# A minibinder against a Leptotrichia hofstadii glycosyltransferase

The target was a group 2 family glycosyltransferase from Leptotrichia hofstadii, possibly a single domain of it.

Target sequence: MLMKLSVGIITFNEENRIGKTLDSVKGIADEIIVVDSGSNDRTVEIALAKGAKVFVEKWKGYGPQKNSVLKKCKGEWILLIDADEVISPQLKAKIKSIINSENPSGDVYKIKLRNIAFKKEIKFGGWDDYVIRLWKNGKVKINSREVHEQYQTDSQIKK

Starting binder: MSDELFRYYARKAAQTIKRMAKYLREGSGKEEFEIEKKAAGFFLEQIAENFEELTEEQREAYRSLKSEFDKLSALGEDFFSKQ

Predicted starting complex, target first:
Amino acid sequence: MLMKLSVGIITFNEENRIGKTLDSVKGIADEIIVVDSGSNDRTVEIALAKGAKVFVEKWKGYGPQKNSVLKKCKGEWILLIDADEVISPQLKAKIKSIINSENPSGDVYKIKLRNIAFKKEIKFGGWDDYVIRLWKNGKVKINSREVHEQYQTDSQIKK
Amino acid sequence: MSDELFRYYARKAAQTIKRMAKYLREGSGKEEFEIEKKAAGFFLEQIAENFEELTEEQREAYRSLKSEFDKLSALGEDFFSKQ
Repeated sequence: MLMKLSVGIITFNEENRIGKTLDSVKGIADEIIVVDSGSNDRTVEIALAKGAKVFVEKWKGYGPQKNSVLKKCKGEWILLIDADEVISPQLKAKIKSIINSENPSGDVYKIKLRNIAFKKEIKFGGWDDYVIRLWKNGKVKINSREVHEQYQTDSQIKK
Repeated sequence: MSDELFRYYARKAAQTIKRMAKYLREGSGKEEFEIEKKAAGFFLEQIAENFEELTEEQREAYRSLKSEFDKLSALGEDFFSKQ
């Protein structure tokens, strides 16, 4: 496969955040897929300027919207992030190491939240939680729930 | 293409085209002009991909936006290539 990493993002009215998020994956993303739910601000313009491939699709709920992203990703690996999640330099280097390995330790990875910058609303104690964000294409499915979507895999989840 | 989606793309195209014109009038902002031009092209392309499904009124609106976009694109290329 010629493409190593697809970065996928769903967006709606994130003009103040999307630029930094996209900048943080520069240098590791071979493609950036943005599924936007009809932003009224400059979210789409900024995403296009940052080199993302943008698809405008009516909001279907978190699960279906994220699955629409996954269907468009062509990379060997998928990194799925929120529009306001800025990847730290340390995490960026770790992701690059994993995706370029001939024998990675696993196919599905959880990422510690403190290595991803969030909105200031993150409650105390959530920074040490791990969330599934990086996986080999085809190894994770997201159910069709509109909220509280669940990530499903038969692979062992690595940290 | 639904009428709602057409109006969305047409509105976004019109907005970005107006910003292209603004930067040309000001004679500065090459990077911002290119951002708006790329976006305007994207919004117009979404409409064009569904051209056969449009009403004649919608087709006329598209043609007007496309004509203005093409004109501003050419003027911008000429003006900003010299900076």

All structures and effects on binding described here were computed, and none was measured.

## Facing target Glu45, Leu48 and Val56

The first mutant carried p.Lys38Thr and p.Ser67Ala and was about level by the score with the starting binder, which remained the template (the best design so far). Binder Lys38, in helix 2, had rested against target Leu48 and hydrogen-bonded to its backbone. The shorter threonine did neither, suggesting that these contacts were dispensable. Position 67, in helix 3, made no lasting contact with either side chain.

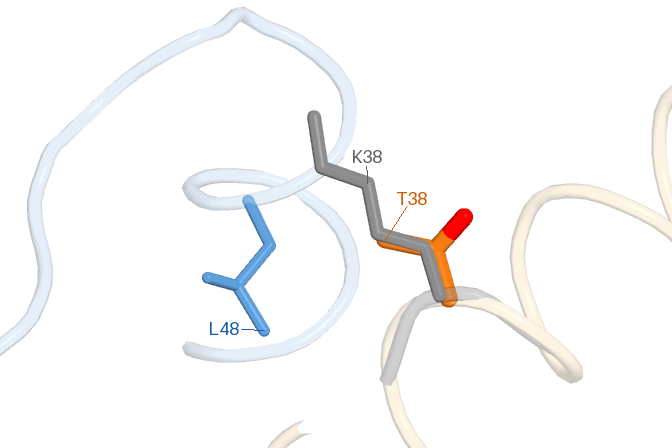
The p.Lys38Thr swap beside target Leu48, with the old side chain in gray, the new one in orange and target residues in blue. Each close-up shows one of several predicted models, with close polar atoms joined by dashes; a bond that most other predictions lack is treated as absent in the text.

With p.Tyr9Trp and p.Ala39Thr, the binder was far less likely to bind, by the model. Its Tyr9, in helix 1, had lain against target Val56, and its Ala39, in helix 2, against target Glu45. The mutant docked differently, with Trp9 on target Trp59 and Tyr62, and Thr39 on target Phe12 and Asn13. Either larger side chain may have spoiled the original fit.

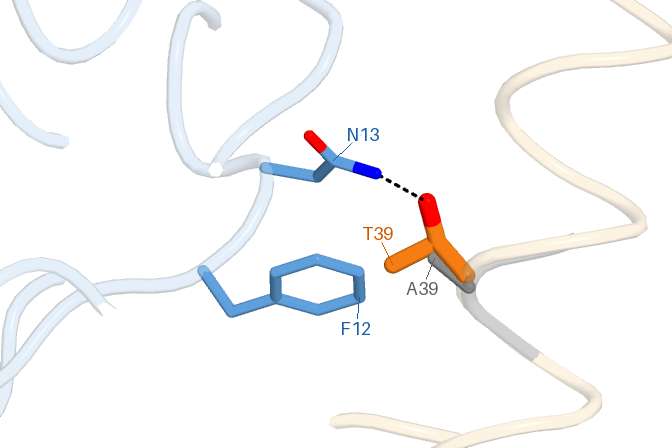
The p.Ala39Thr swap with target Phe12 and Asn13, the old binder overlaid on the new pose.

Pairing p.Tyr9Ile with p.Ala39Tyr gave a far inferior score, and the model found no reliable binding arrangement. Isoleucine removed the ring that had covered target Val56, while tyrosine probably needed more room than alanine had occupied against target Glu45.

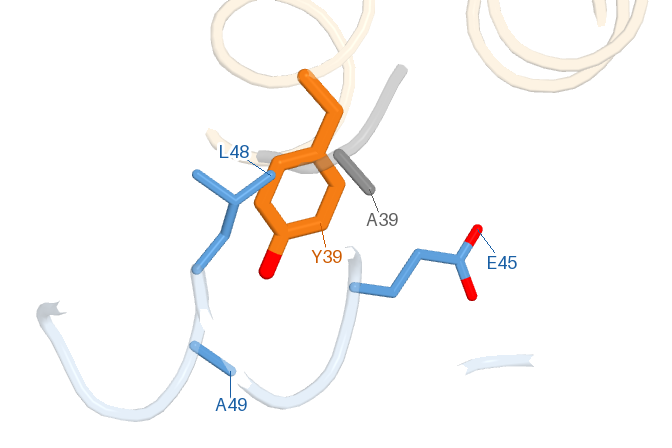
The p.Ala39Tyr swap near target Glu45, Leu48 and Ala49.

The mutant with p.Tyr9Pro and p.Glu32Ala was much less likely to bind, by the model, and could not be placed with confidence. Binder Glu32, in helix 2, had no stable target contact. Proline was the likelier culprit, since it both removed the ring from target Val56 and could distort helix 1.

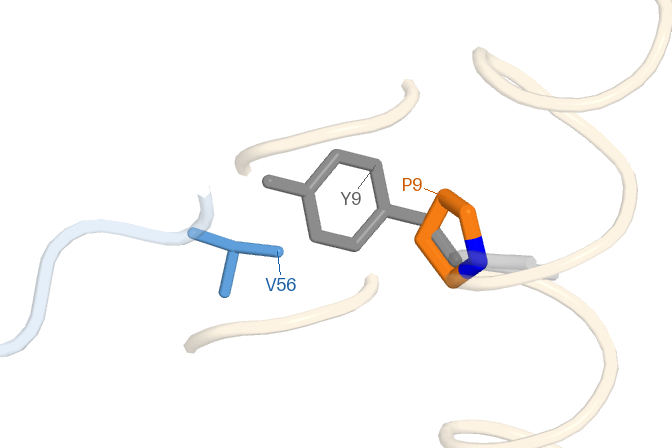
The p.Tyr9Pro swap beside target Val56.

Next came p.Glu32Gln with p.Phe43His, far inferior by the score and uncertain in its docking. Binder Phe43, in helix 2, had leaned on target Val44 and Glu45. The smaller, more polar histidine may have suited that surface poorly, although the swap was not tested alone.

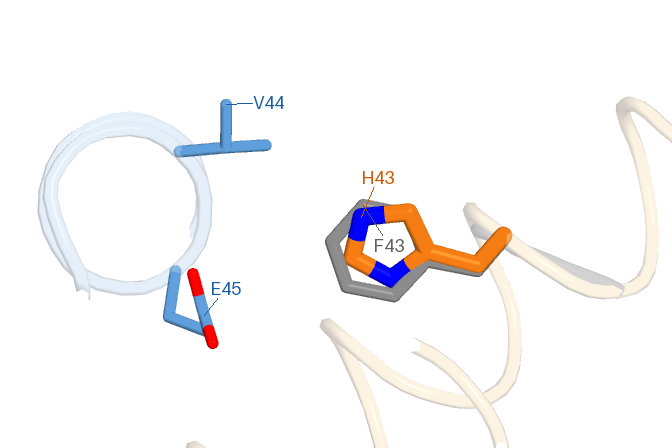
The p.Phe43His swap near target Val44 and Glu45, overlaid on the earlier design's pose.

## The margins and the charged patch

Introducing p.Arg7Asn and p.Ile17Ser made the binder more likely to bind, by the model, and this mutant became the template. Neither helix 1 position held a steady target contact before or after. Binder Arg19 now nestled against target Arg42, but it had also done so in the first mutant without benefit, so the contacts left the gain unexplained.

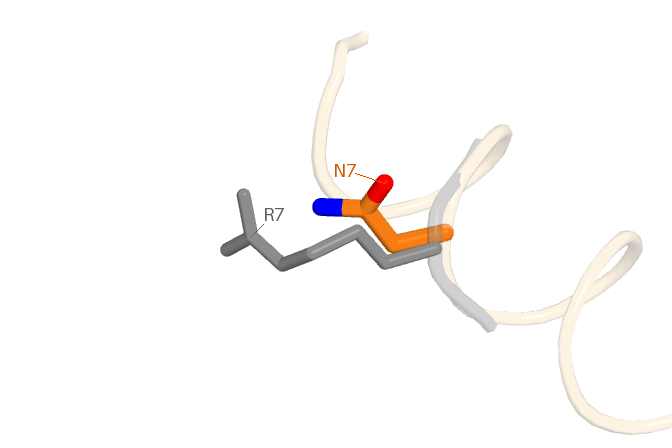
The p.Arg7Asn swap, with no target residue near enough to draw.

On this template, p.Lys38Thr and p.Glu49Asp left the score essentially unchanged and were not kept. Binder position 38 again let go of target Leu48, position 49 stayed out of contact, and binder Ile35 picked up target Glu45. Two pairings had now tolerated the loss of the lysine.

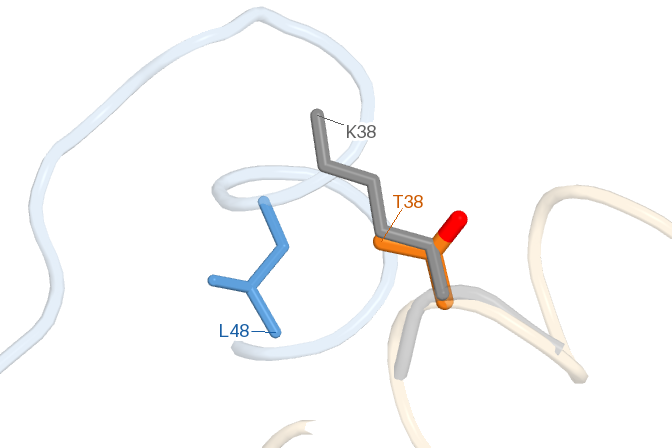
The p.Lys38Thr swap next to target Leu48.

By the model, p.Glu36Lys with p.Ala39Val was far less likely to bind, and no dependable complex emerged. Binder Glu36, in helix 2, had formed a salt bridge with target Arg42 while lying near target Glu45. Lysine could have relieved repulsion from the glutamate, but would have faced the arginine with a like charge. Valine also added branching where alanine had fitted closely.

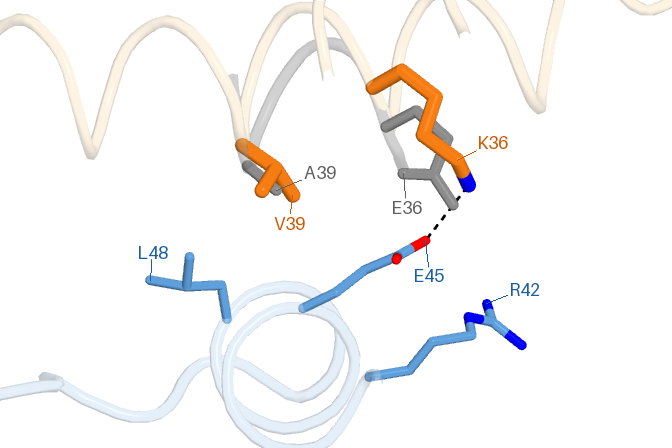
The p.Glu36Lys and p.Ala39Val swaps near target Arg42, Glu45 and Leu48.

A far inferior score followed p.Arg19Asp and p.Ile35Ser. Binder Arg19, in helix 1, had formed a salt bridge with target Glu45, and binder Ile35, in helix 2, had covered target Ala49. In the altered pose, Asp19 paired with target Arg17 and Asn16, while Ser35 hydrogen-bonded to target Asn13 and Asn40. These new polar contacts apparently did not make up for the original charge pairing and nonpolar fit.

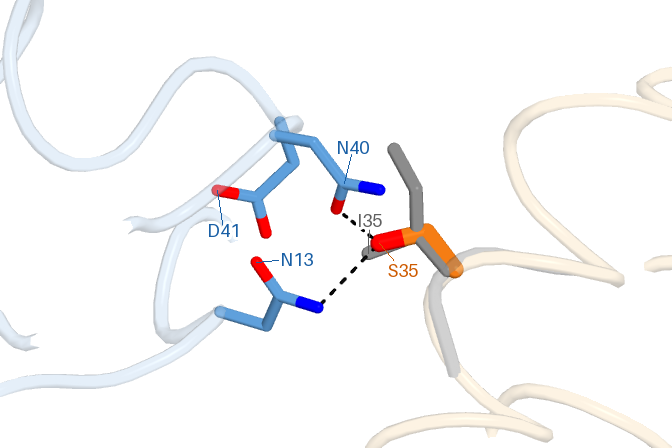
The p.Ile35Ser swap with target Asn13, Asn40 and Asp41, the old binder overlaid on the new pose.

## The target's Ser39 loop and nonpolar patch

The combination of p.Tyr8Leu and p.Lys12Arg, both in helix 1, was much less likely to bind, by the model, and had no trustworthy pose. Binder Tyr8 had packed against target Gly38 and Val56 and hydrogen-bonded to the backbone of target Ser39, a bond that leucine's side chain cannot make. Binder Lys12 had engaged target Glu45 and the backbone of target Asp41, and arginine preserved its positive charge.

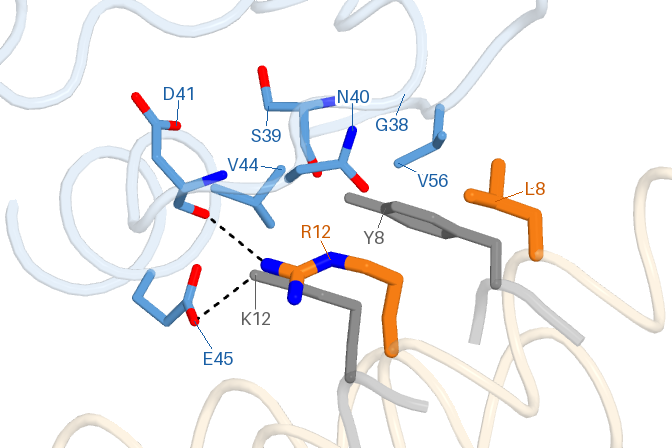
The p.Lys12Arg and p.Tyr8Leu swaps beside the target's Gly38 to Asp41 loop, Glu45 and Val56.

Together, p.Lys38Pro and p.Phe42Met proved far inferior by the score. Binder Phe42, in helix 2, had spanned target Val44, Leu48 and Val54, whereas methionine reached only Leu48. Pro38 lost its target contacts, but threonine had done so harmlessly. The likelier causes were therefore a disturbed helix, the missing ring, or both.

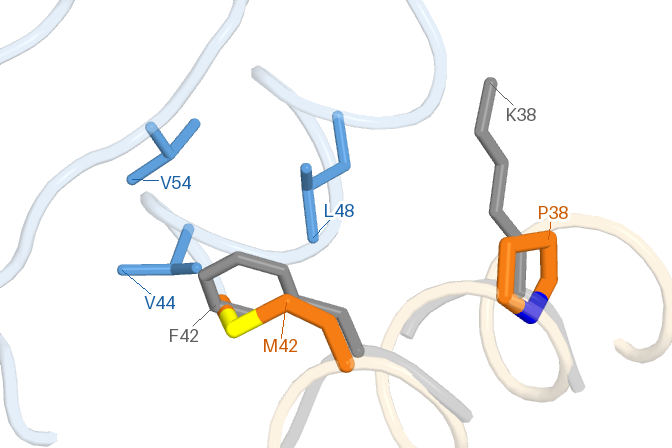
The p.Phe42Met and p.Lys38Pro swaps near target Val44, Leu48 and Val54.

The model rated p.Ala39Pro with p.Phe43His far less likely to bind and could not settle on a pose. The swaps lay one turn apart in helix 2, facing target Val44 and Glu45. Proline may have bent the helix, while histidine again made a nonpolar contact more polar.

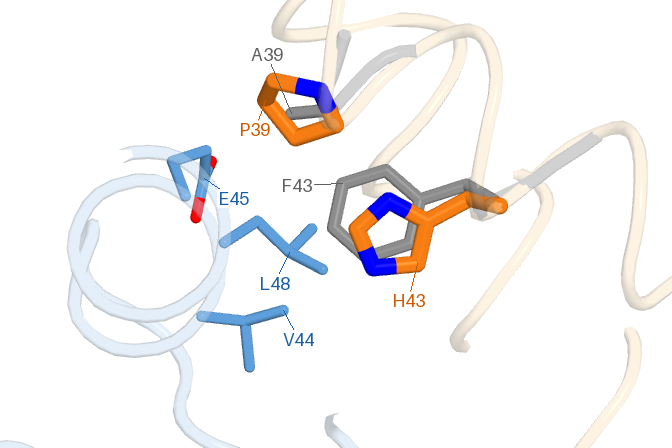
The p.Phe43His and p.Ala39Pro swaps near target Val44, Glu45 and Leu48, overlaid on the earlier design's pose.

The mutant with p.Lys12Arg and p.Leu24Ile was superior by the score and became the template. Binder Arg12 kept the lysine's bonds to target Asp41 and Glu45 and added one to the backbone of target Ser39, as its broad guanidinium group can donate in several directions. Nearby, binder Ile35 gained contact with target Glu45 and binder Phe43 lost it. Position 24 stayed off the target, making arginine the more plausible contributor, though it was not isolated. In hindsight, this pointed to p.Tyr8Leu as the problem in the earlier pairing.

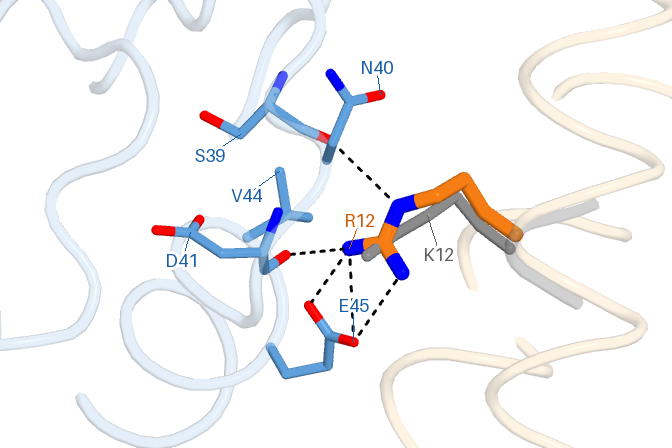
The p.Lys12Arg swap beside target Ser39, Asp41 and Glu45.

Adding p.Leu5Ile and p.Phe42Ile left the binder far less likely to bind, by the model. Binder Leu5, in helix 1, had only grazed target Val56, and Ile5 made no steady contact. Ile42 touched target Leu48 and Val56 but gave up Val44 and Val54, while binder Tyr8, Thr16 and Lys38 each lost a contact. As with methionine, a nonpolar side chain seemed insufficient without the ring's breadth.

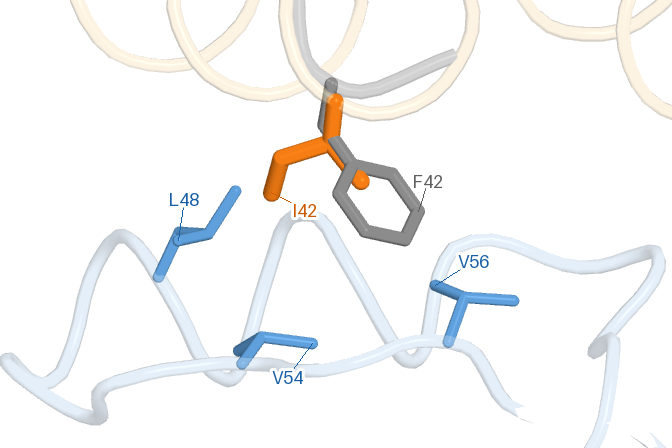
The p.Phe42Ile swap with target Leu48, Val54 and Val56, the old binder overlaid on the new pose.

Far inferior by the score, the mutant with p.Arg12Leu and p.Phe42Asn had no convincing placement. Leucine could supply neither the arginine's hydrogen bonds to the target loop nor its salt bridge, and asparagine offered a small polar group to the nonpolar patch.

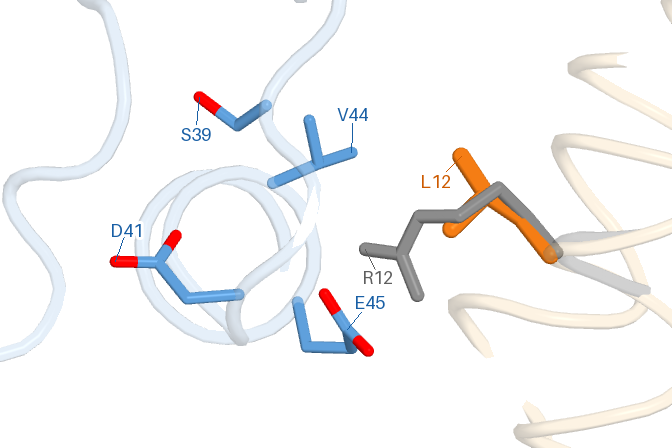
The p.Arg12Leu swap near target Ser39, Asp41 and Glu45, overlaid on the earlier design's pose.

## From target Glu45 across to Val56

Combining p.Arg19Glu with p.Ala39Tyr made binding much less likely, by the model, and left the docking unresolved. Glutamate reversed the charge that had paired with target Glu45, and tyrosine probably crowded the same target residue.

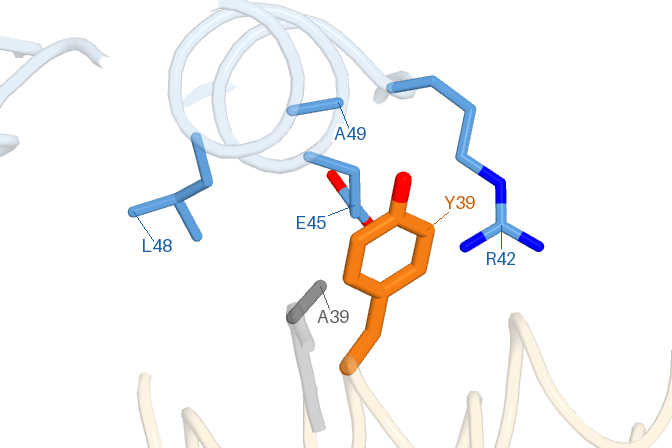
The p.Ala39Tyr swap near target Arg42, Glu45, Leu48 and Ala49.

For p.Tyr8Glu with p.Tyr9His, the score was far inferior and no firm pose was found. Both binder tyrosines had covered target Val56, and Tyr8 had also held the loop at target Ser39. A carboxylate and a more polar ring were presumably poor substitutes against valine.

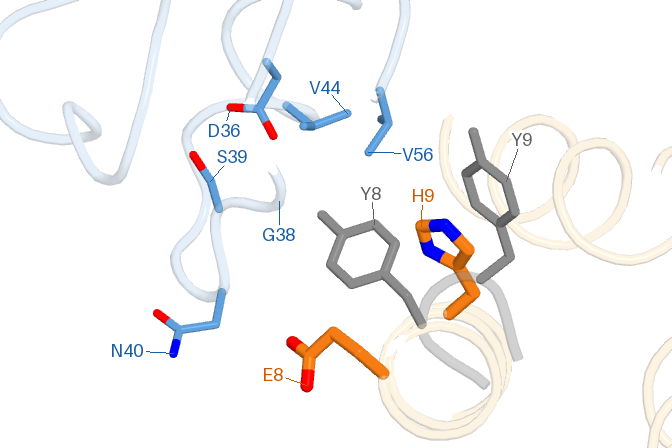
The p.Tyr8Glu and p.Tyr9His swaps near target Asp36, Gly38, Ser39 and Val56.

The mutant carrying p.Leu5Tyr and p.Arg12His was far less likely to bind, by the model. Binder Tyr5 did more than leucine had, packing against target Val56 and Lys58 and hydrogen-bonding to the latter's backbone. However, the shorter, mostly neutral His12 merely rested on target Asn40, losing the arginine's hydrogen bonds and salt bridge. Binder Arg11 also lost its bond to target Asn40. These losses probably outweighed the tyrosine's new contacts.

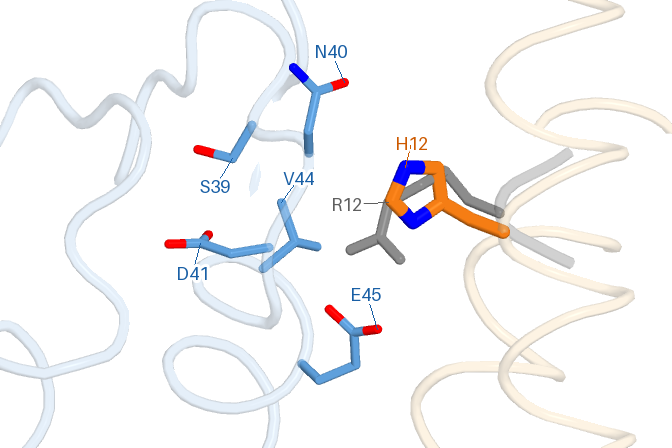
The p.Arg12His swap beside target Ser39, Asn40, Asp41 and Glu45.

## The interface as a whole

The best design carried p.Arg7Asn, p.Lys12Arg, p.Ile17Ser and p.Leu24Ile. It was far superior to the starting binder by the score, and its interface was predicted with confidence.

Final binder: MSDELFNYYARRAAQTSKRMAKYIREGSGKEEFEIEKKAAGFFLEQIAENFEELTEEQREAYRSLKSEFDKLSALGEDFFSKQ

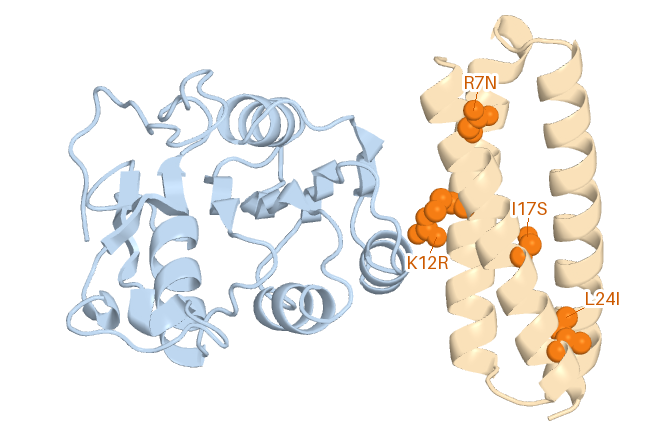
The whole final complex, with the target in pale blue, the binder in pale orange and the side chains that differ from the start as orange spheres.

Because the swaps came in pairs, the preferences at single positions remained inferences. On binder helix 1, the predictions favored tyrosines at 8 and 9 over target Val56, with Tyr8 also bonding to the target's Ser39 loop. They favored long, positive side chains at 12 and 19 around target Glu45, with Arg12 also reaching the loop's backbone.

On binder helix 2, they favored phenylalanines at 42 and 43 against the target's nonpolar patch, a small alanine at 39, nonpolar Ile35 over target Ala49, and acidic Glu36 opposite target Arg42. Position 38 tolerated threonine. The changes to avoid, by the model, were added bulk at 39, replacement of the contacting aromatic rings, charge reversals at 19 or 36, loss of the positive charge at 12, and proline within either binding helix.